Antibody Fv variants against a RelE/ParE family toxin

The target is a type II toxin-antitoxin system RelE/ParE family toxin from unclassified Elusimicrobiota.

Target sequence (residues cited without a prefix): MWAIEYVHEAVKQLKSLPASDRRKVITKLEKTAETENPTLFPHVNFLAGKLKGFYRLRVSNIRVIFQMEHGSRTITVFTVLHRKNAYRKK

Starting Fv (heavy chain H: and light chain L:, each numbered sequentially): VH: EVKLEESGGGLVQPGGSMKLSCVASGISIDFYRMSWVRQSPEKGLEWVAEIRSEVYNYATHYAASVKGRFTISRDDSKSSVYLQMNNLRPEDTGIYYCTTRTGSFSHPIYWGQGTSLTVSS VL: DIVLTQSPASLAVSLGQRATISCRASESLLYKGVNLLNWFQQRPGQPPKLLIYAASNLASGVPARFSGSGSGTDFSLNIHPMEEDDTAMYFCQQNYKLPWTFGGGTKLEIK

Predicted complex (target, then binder):
Amino acid sequence: MWAIEYVHEAVKQLKSLPASDRRKVITKLEKTAETENPTLFPHVNFLAGKLKGFYRLRVSNIRVIFQMEHGSRTITVFTVLHRKNAYRKK
Amino acid sequence: EVKLEESGGGLVQPGGSMKLSCVASGISIDFYRMSWVRQSPEKGLEWVAEIRSEVYNYATHYAASVKGRFTISRDDSKSSVYLQMNNLRPEDTGIYYCTTRTGSFSHPIYWGQGTSLTVSS
Amino acid sequence: DIVLTQSPASLAVSLGQRATISCRASESLLYKGVNLLNWFQQRPGQPPKLLIYAASNLASGVPARFSGSGSGTDFSLNIHPMEEDDTAMYFCQQNYKLPWTFGGGTKLEIK
Repeated sequence: MWAIEYVHEAVKQLKSLPASDRRKVITKLEKTAETENPTLFPHVNFLAGKLKGFYRLRVSNIRVIFQMEHGSRTITVFTVLHRKNAYRKK
Repeated sequence: EVKLEESGGGLVQPGGSMKLSCVASGISIDFYRMSWVRQSPEKGLEWVAEIRSEVYNYATHYAASVKGRFTISRDDSKSSVYLQMNNLRPEDTGIYYCTTRTGSFSHPIYWGQGTSLTVSS
Repeated sequence: DIVLTQSPASLAVSLGQRATISCRASESLLYKGVNLLNWFQQRPGQPPKLLIYAASNLASGVPARFSGSGSGTDFSLNIHPMEEDDTAMYFCQQNYKLPWTFGGGTKLEIK
């Protein structure tokens, strides 16, 4: 099983969500961490480009950006944003 | 730097009451399970109680030896966890540590320095 | 409750040699391919410090001379080479199910 840590920005973003959305994200993250391999969990995708080495978990219209440290088996959550806020413009 | 700092321990007579506090800094405890673990020479390390986050409606669980006498609570706005201990017994004597973890099967991540409780006449 | 039995209760090891501490669980700690057993170090006057989690994974900042092994009910902590700073109490702990339980501890010291 994987531990979960949240960077300061991710905590701020989670607190800014409506309570129901926050609950969905936290519950889904904990289920993802209870798997042997989080990369195989539904709606988890590897990211490319500038975010190479990061993963994205989709929870409804919310995107969770995280990294996996295999040595410590820790999921570190960096970003939690609504699709509208994460999809801005190029 | 993450810190958990316990306080509120001391000397108390059997049958008395005491309230322990744990204050976190360097992290927000909002999404962590918070626990108390105690240590004595006779019994070693012993898990005491756990409280889940708001997402899980602050659900609590207690060791059989303290159930009905101890109450764990939290105030996330103050980054604090509490342990109200009533009807104290000499067997409750020990160092009380506050700990964190994120899931049902995760290891403890952070530990405090401990606060000492002595229950003696 | 899951009982964790540590052996030996006390161990003296010469500098540079290998220390081996055993932990036996009263039931299997294997859950979905992961052994839910941790090892903690406790120096005098200090809180427990995580060394090994999930039986064999080294915690952040822990020297590579510490290693864990085992599966199911039988687990070991190895320290090689033994250093002066390794004089401490060592505990195994299971997080397979509540109540969390700990081993009785092993006092490790320099011979």

All structures here are predicted, and every statement about binding is inferred from them rather than measured.

1. Versus the parent, which is the best design so far, H:I109P is predicted to bind far worse. H:Ile109, in CDR-H3, only grazes the target strand at Ala3, Ile4 and Glu5. With proline the complex cannot be modelled reliably, perhaps because the ring constrains the loop backbone beside that strand.

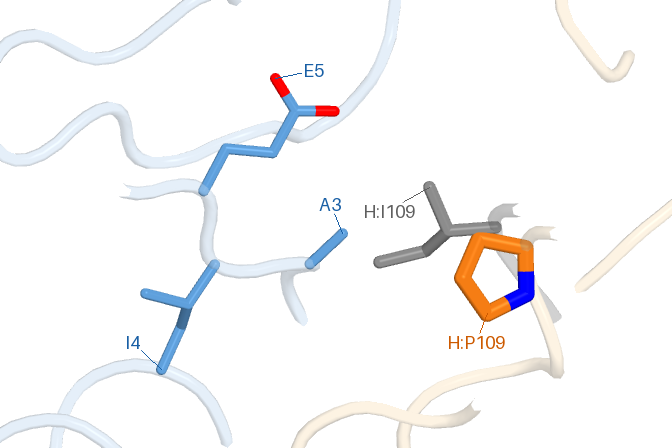
H:I109P beside target Ala3, Ile4 and Glu5, with the old side chain in gray, the new one in orange and target residues in blue. Throughout, dashed lines are the polar contacts of just the one model drawn; the description keeps to bonds found in a majority of the models.

2. Binding is modelled for H:T102F, which hurts it severely. H:Thr102, also in CDR-H3, rests against Ile4 and hydrogen-bonds to its backbone. Phenylalanine adds bulk and has no hydroxyl to offer the strand, which may be why no dependable binding mode emerges.

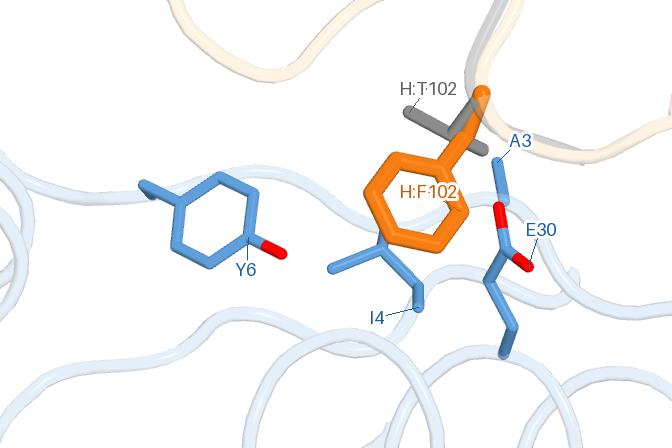
H:T102F with target Ala3, Ile4, Tyr6 and Glu30.

3. In the L:L36F variant, the predicted bond with the target is weaker than in the parent. L:Leu36 in CDR-L1 makes only glancing contact with Met1, and with phenylalanine the placement of the Fv becomes uncertain. So faint a contact does little to explain the loss.

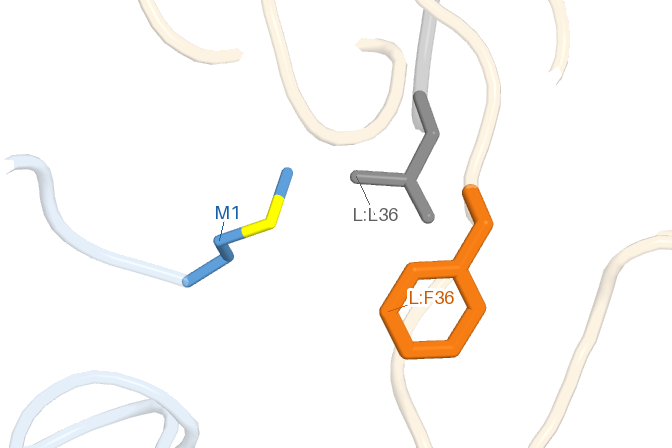
L:L36F near target Met1.

4. The computed affinity of the H:F31L, L:L58E variant comes out far behind the parent's. H:Phe31 in CDR-H1 nestles among Tyr6, Val11, Leu14, Arg22 and Ile26, a largely hydrophobic patch between strand and helices, while L:Leu58 in CDR-L2 just brushes Gly71. The variant has no trustworthy model. Leucine may underfill the patch, but the two mutations are not tested separately.

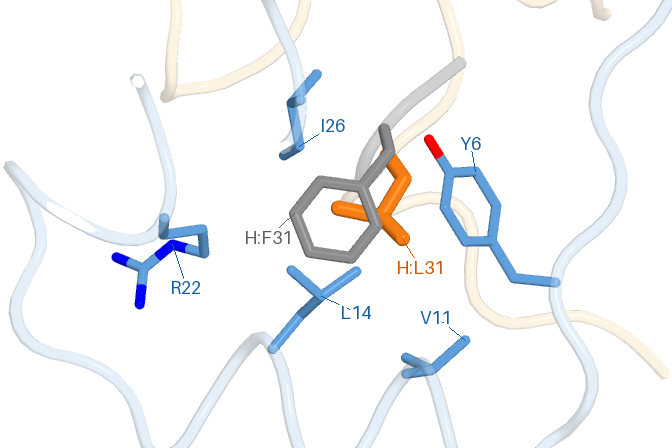
H:F31L among target Tyr6, Val11, Leu14, Arg22 and Ile26.

5. For the binder carrying H:I109Q and L:V34Q, the predicted association is favored over the parent's. Both original side chains lie at the edge of contact. H:Gln109 now meets Ala3 and hydrogen-bonds to the Ile4 backbone, while L:Gln34 in CDR-L1 bonds to the backbones of Met1 and Glu34 and touches Met1 and Glu36. H:Thr102 loses its bond to the Ile4 backbone, H:Tyr32 gains one, and L:Leu36 settles against Met1. Amides seem to suit this exposed target backbone, though neither mutation can be credited alone. This variant becomes the parent.

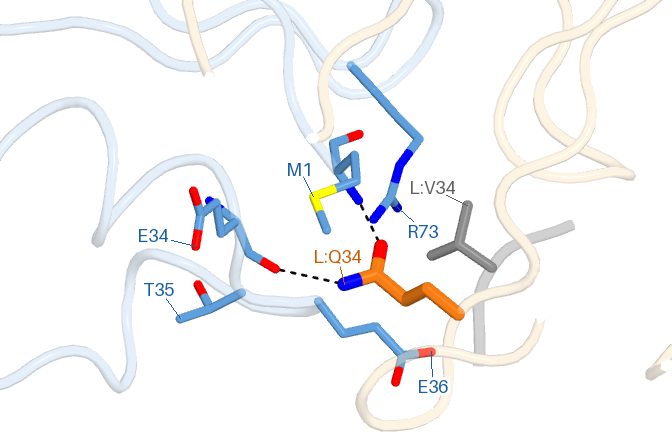
L:V34Q with target Met1, Glu34, Thr35, Glu36 and Arg73.

6. The H:D30E variant is expected to be a weaker binder than the parent. In CDR-H1, both aspartate and glutamate lie against Lys15 and form a salt bridge with it. The contacts do not account for the difference, although a longer, more flexible side chain may cost more to hold in place.

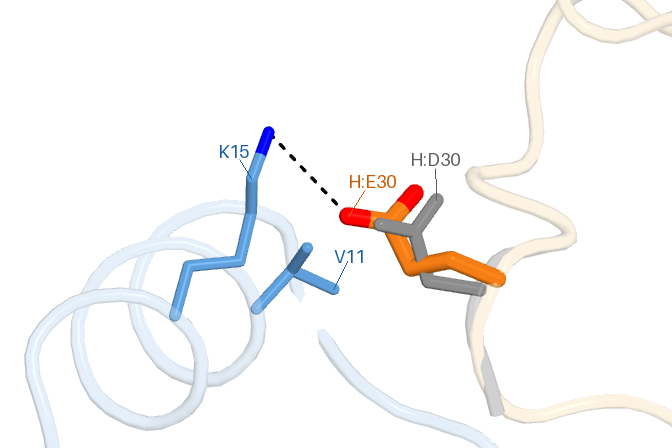
H:D30E beside target Val11 and Lys15.

7. Versus the parent, H:T102I is predicted to bind much more weakly. The parent's threonine still touches Ile4, whereas isoleucine leaves the binding mode unresolved. Like phenylalanine, it is larger and wholly nonpolar, which seems a poor match for the polar edge of the strand.

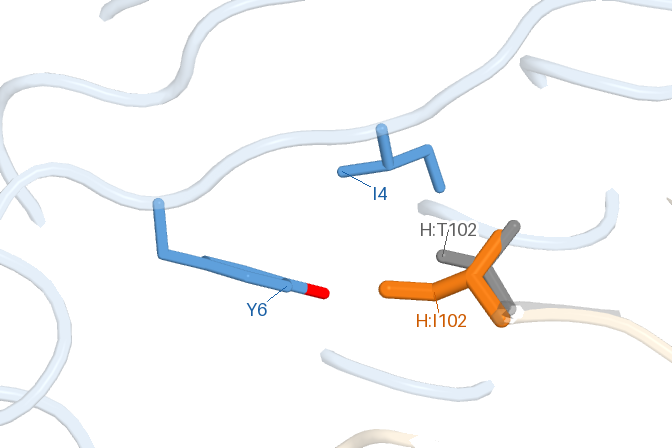
H:T102I next to target Ile4 and Tyr6.

8. Binding is computed for H:V55E, H:Y110F and L:Y31I together, which harm it greatly. In the parent, H:Val55 in CDR-H2 lies against helix residues Arg23 and Ile26, H:Tyr110 in CDR-H3 hydrogen-bonds to Glu5, and L:Tyr31 in CDR-L1 contacts Met1. The mutations put a charge by Ile26, remove the hydroxyl facing Glu5 and take a ring away from Met1. Any of these could explain why the complex is no longer well defined.

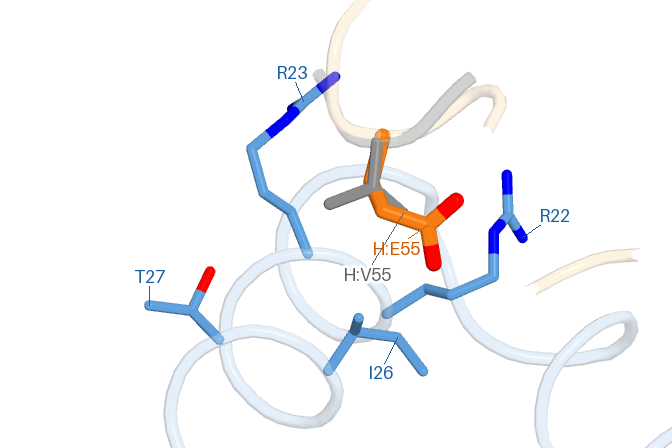
H:V55E with target Arg22, Arg23, Ile26 and Thr27.

9. In the H:F31M, H:Y110H, L:Y31F variant, the modelled bond with the target is far weaker than in the parent. A flexible chain replaces the ring in the hydrophobic patch, a shorter side chain faces Glu5, and the ring by Met1 loses its hydroxyl. No reliable structure results, so the cause cannot be assigned.

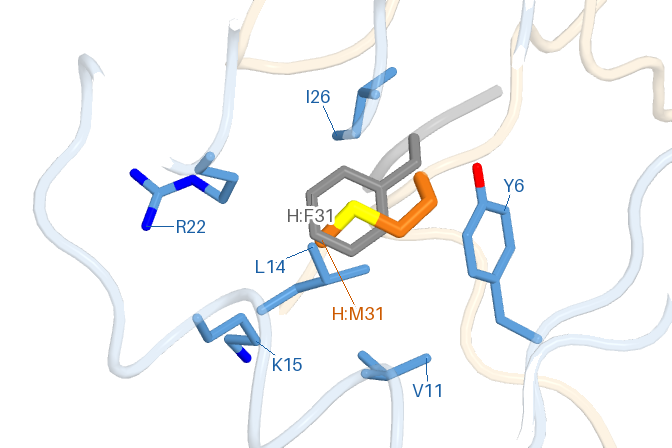
H:F31M among target Tyr6, Val11, Leu14, Lys15, Arg22 and Ile26.

10. The predicted affinity of the H:T102Y variant comes out behind the parent's. Where threonine touches only Ile4, tyrosine spreads along Trp2, Ala3 and Ile4 and hydrogen-bonds to the backbones of Trp2 and Ala3. Its polarity may let it find a placement that phenylalanine does not, but the added contacts apparently fail to pay for its bulk.

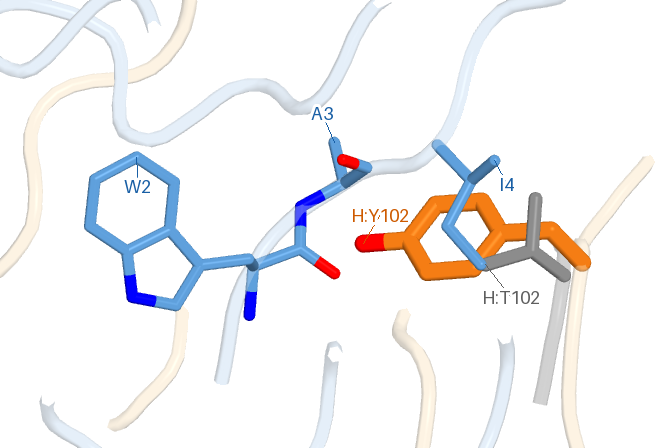
H:T102Y along target Trp2, Ala3 and Ile4.

11. For the binder carrying H:S28L and H:T102N, the computed association is about on par with the parent's. In CDR-H1, H:Leu28 keeps the serine's contact with Val11 and adds His8, while H:Asn102 keeps Ile4 and adds Ala3. Both may be tolerated, or their effects may cancel. Neither is carried forward.

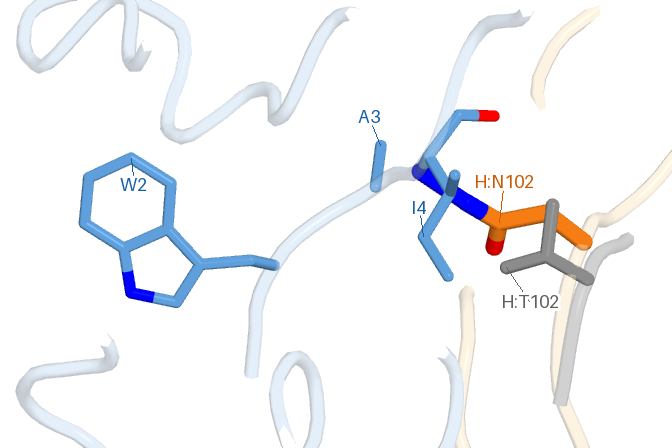
H:T102N with target Trp2, Ala3 and Ile4.

12. The H:T102S variant is predicted to be a stronger binder than the parent. Serine keeps the contact with Ile4 and restores the hydrogen bond to its backbone that threonine lost in variant 5. Elsewhere, L:Ser60 comes into contact with Ser72. Dropping the methyl group probably lets the hydroxyl approach the strand more easily. This variant becomes the parent.

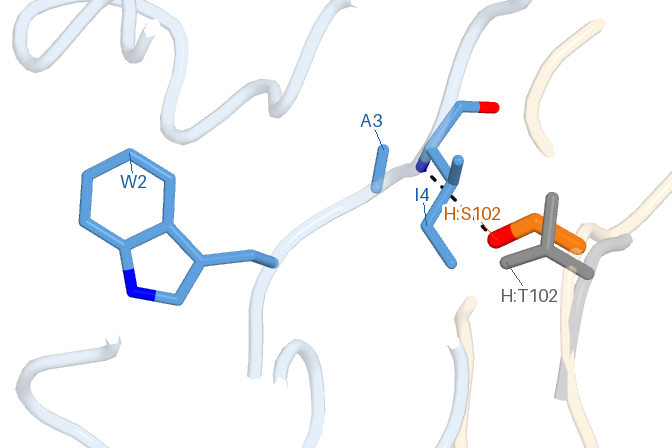
H:T102S with target Trp2, Ala3 and Ile4.

13. Versus the parent, the combination of H:Y32R, H:R33Y and H:F105Y is expected to bind better. In CDR-H1, H:Arg32 keeps the hydrogen bond to the Ile4 backbone but gives up the tyrosine's contact with Tyr6. H:Tyr33 trades a salt bridge with Glu30 for a hydrogen bond and close packing against it. In CDR-H3, H:Tyr105 stays against Met1, as phenylalanine does.

Around them, H:Asp30 gains contact with Val11, H:Tyr56 reaches Thr27, and H:Gln109 bonds to Glu5 while leaving Ala3. H:Ser28 parts from Val11, and L:Tyr53 loses its bond to the Ser72 backbone. The gain cannot be traced to any one mutation, and all three pass into the new parent.

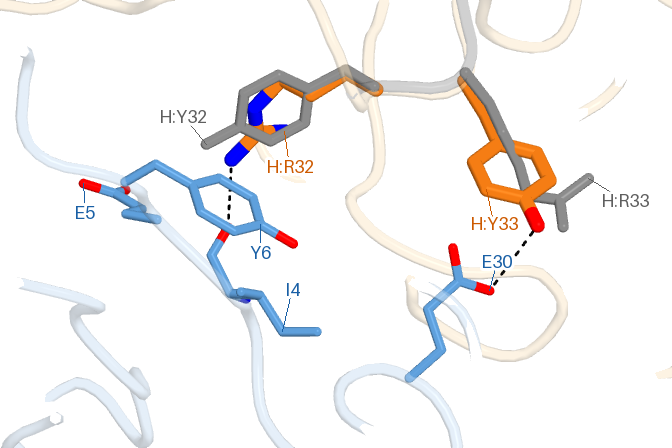
H:Y32R and H:R33Y with target Ile4, Glu5, Tyr6 and Glu30.

14. Binding is modelled for H:Y33V with H:V55Y, which together weaken it sharply. Valine cannot reproduce the hydrogen bond from H:Tyr33 to Glu30. A tyrosine may also crowd the helix where H:Val55 fits against Arg22, Arg23 and Ile26, with its backbone bonded to Arg23. The variant's docking is too uncertain to tell these effects apart.

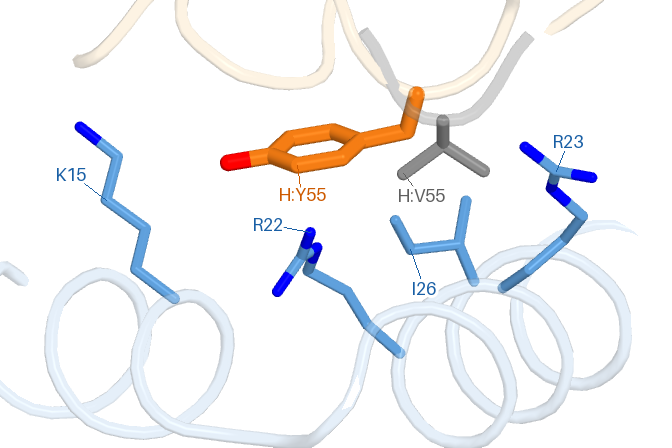
H:V55Y with target Lys15, Arg22, Arg23 and Ile26.

15. In the L:S60G variant, the predicted bond with the target is about as strong as in the parent. Glycine gives up this CDR-L2 position's contact with Ser72, and H:Asp30 slips away from Val11. Both contacts appear dispensable. The parent keeps its serine.

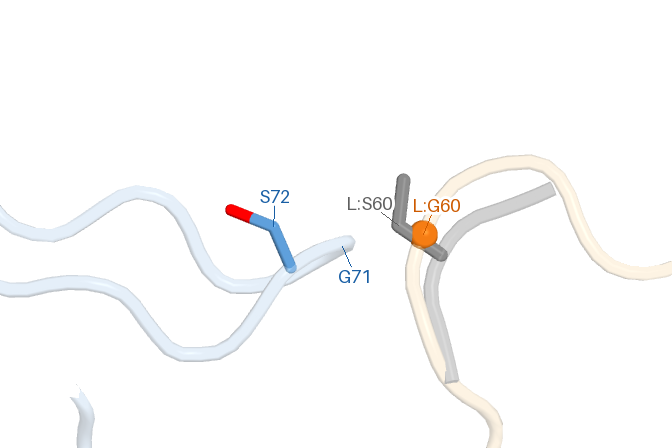
L:S60G near target Gly71 and Ser72.

16. The computed affinity of the H:V55Q variant falls far behind the parent's. Glutamine still meets Arg23 and Ile26 and adds a hydrogen bond to Glu30, but loses the valine's contact with Arg22 and the backbone bond to Arg23. Packing also lapses between H:Tyr33 and Glu30, H:Tyr56 and Thr27, and L:Ser60 and Ser72. This single mutation suggests that the site needs a compact nonpolar side chain, consistent with variants 8 and 14.

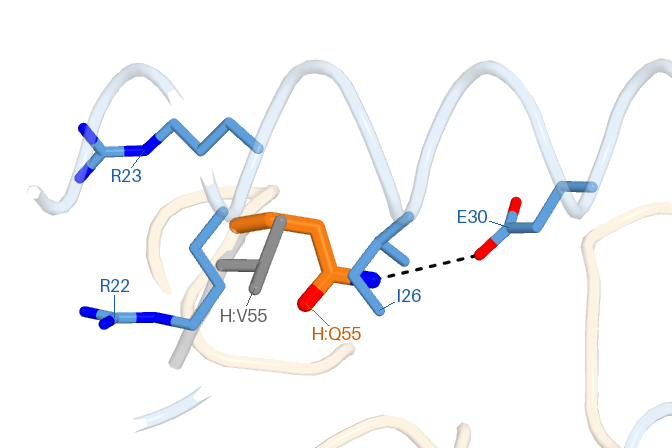
H:V55Q with target Arg22, Arg23, Ile26 and Glu30.

17. For the binder carrying H:G103E, the predicted association is strongly disfavored relative to the parent's. H:Gly103 in CDR-H3 only skirts Glu30, whereas glutamate presses against both Glu30 and Glu34, and H:Tyr33 loses its packing against Glu30. Repulsion and crowding are the likely causes, even though L:Lys32 no longer sits near the like-charged Lys31.

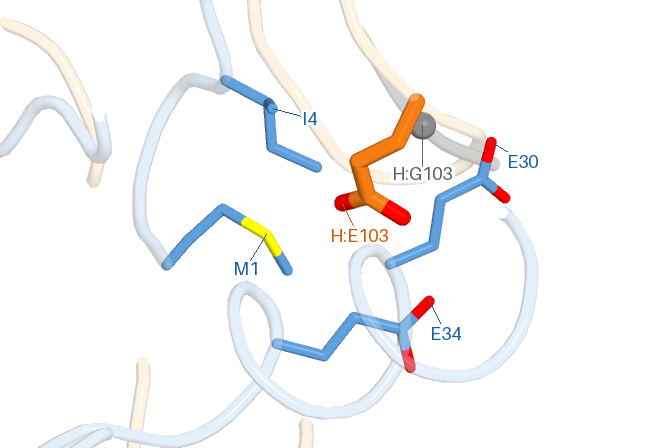
H:G103E with target Met1, Ile4, Glu30 and Glu34.

18. The H:S104E variant is predicted to be a stronger binder than the parent. At this next CDR-H3 position, serine and glutamate alike make only marginal contact with Glu30, so the new charge is not pressed against the acidic pair as in variant 17. The contacts offer no explanation for the gain itself. The mutation is kept.

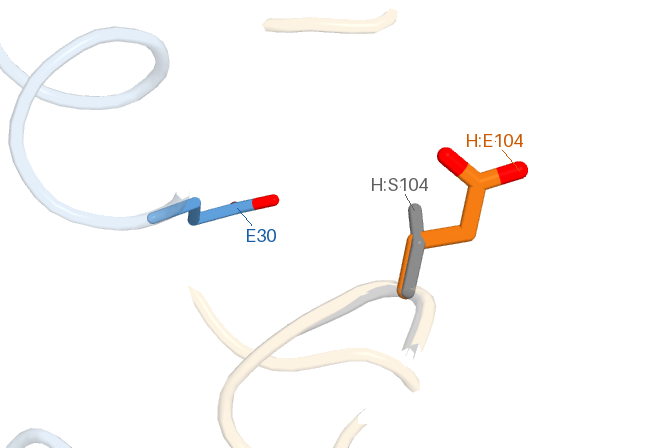
H:S104E near target Glu30.

Variant 18 is the best design overall, with a confidently modelled interface and far better predicted binding than the starting Fv. It carries H:Y32R, H:R33Y, H:T102S, H:S104E, H:F105Y, H:I109Q and L:V34Q.

Final Fv: VH: EVKLEESGGGLVQPGGSMKLSCVASGISIDFRYMSWVRQSPEKGLEWVAEIRSEVYNYATHYAASVKGRFTISRDDSKSSVYLQMNNLRPEDTGIYYCTTRSGEYSHPQYWGQGTSLTVSS VL: DIVLTQSPASLAVSLGQRATISCRASESLLYKGQNLLNWFQQRPGQPPKLLIYAASNLASGVPARFSGSGSGTDFSLNIHPMEEDDTAMYFCQQNYKLPWTFGGGTKLEIK

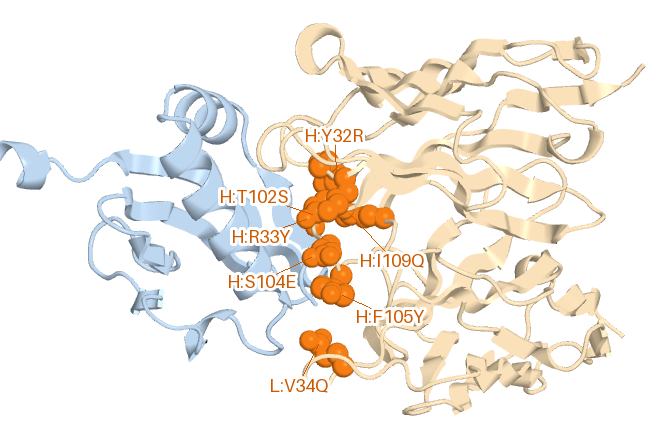
The whole final complex, with the target in pale blue, the binder in pale orange and side chains that differ from the start as orange spheres.

On the helical side of this target, the predictions favor a close nonpolar fit with charged partners around it. H:Phe31 fills the patch between Tyr6, Val11, Leu14, Arg22 and Ile26, though its replacements are only tested alongside other mutations. The compact H:Val55 fits against Arg22, Arg23 and Ile26. H:Asp30, preferred over glutamate, pairs with Lys15, and H:Glu54 pairs with Arg22. Glu30 accepts hydrogen bonds from H:Tyr33 and H:Tyr56.

Along the target's N-terminus and first strand, the predictions favor hydrogen bonding. A small hydroxyl at H:102 suits the Ile4 backbone, H:Tyr110 bonds to Glu5, and glutamines at H:109 and L:34 are favored as a pair. H:Tyr105 and L:Tyr31 cover Met1, while L:Tyr31 and L:Lys32 engage Glu34. L:Tyr53 and L:Asn57 rest against Arg73.

The predictions disfavor bulky or nonpolar residues at H:102, longer side chains at H:55, proline at H:109 and phenylalanine at L:36. They also disfavor an acid at H:103, where it is forced against Glu30 and Glu34, although one is favored next door at H:104. Extra contacts alone do not ensure better predicted binding, especially when they displace existing ones.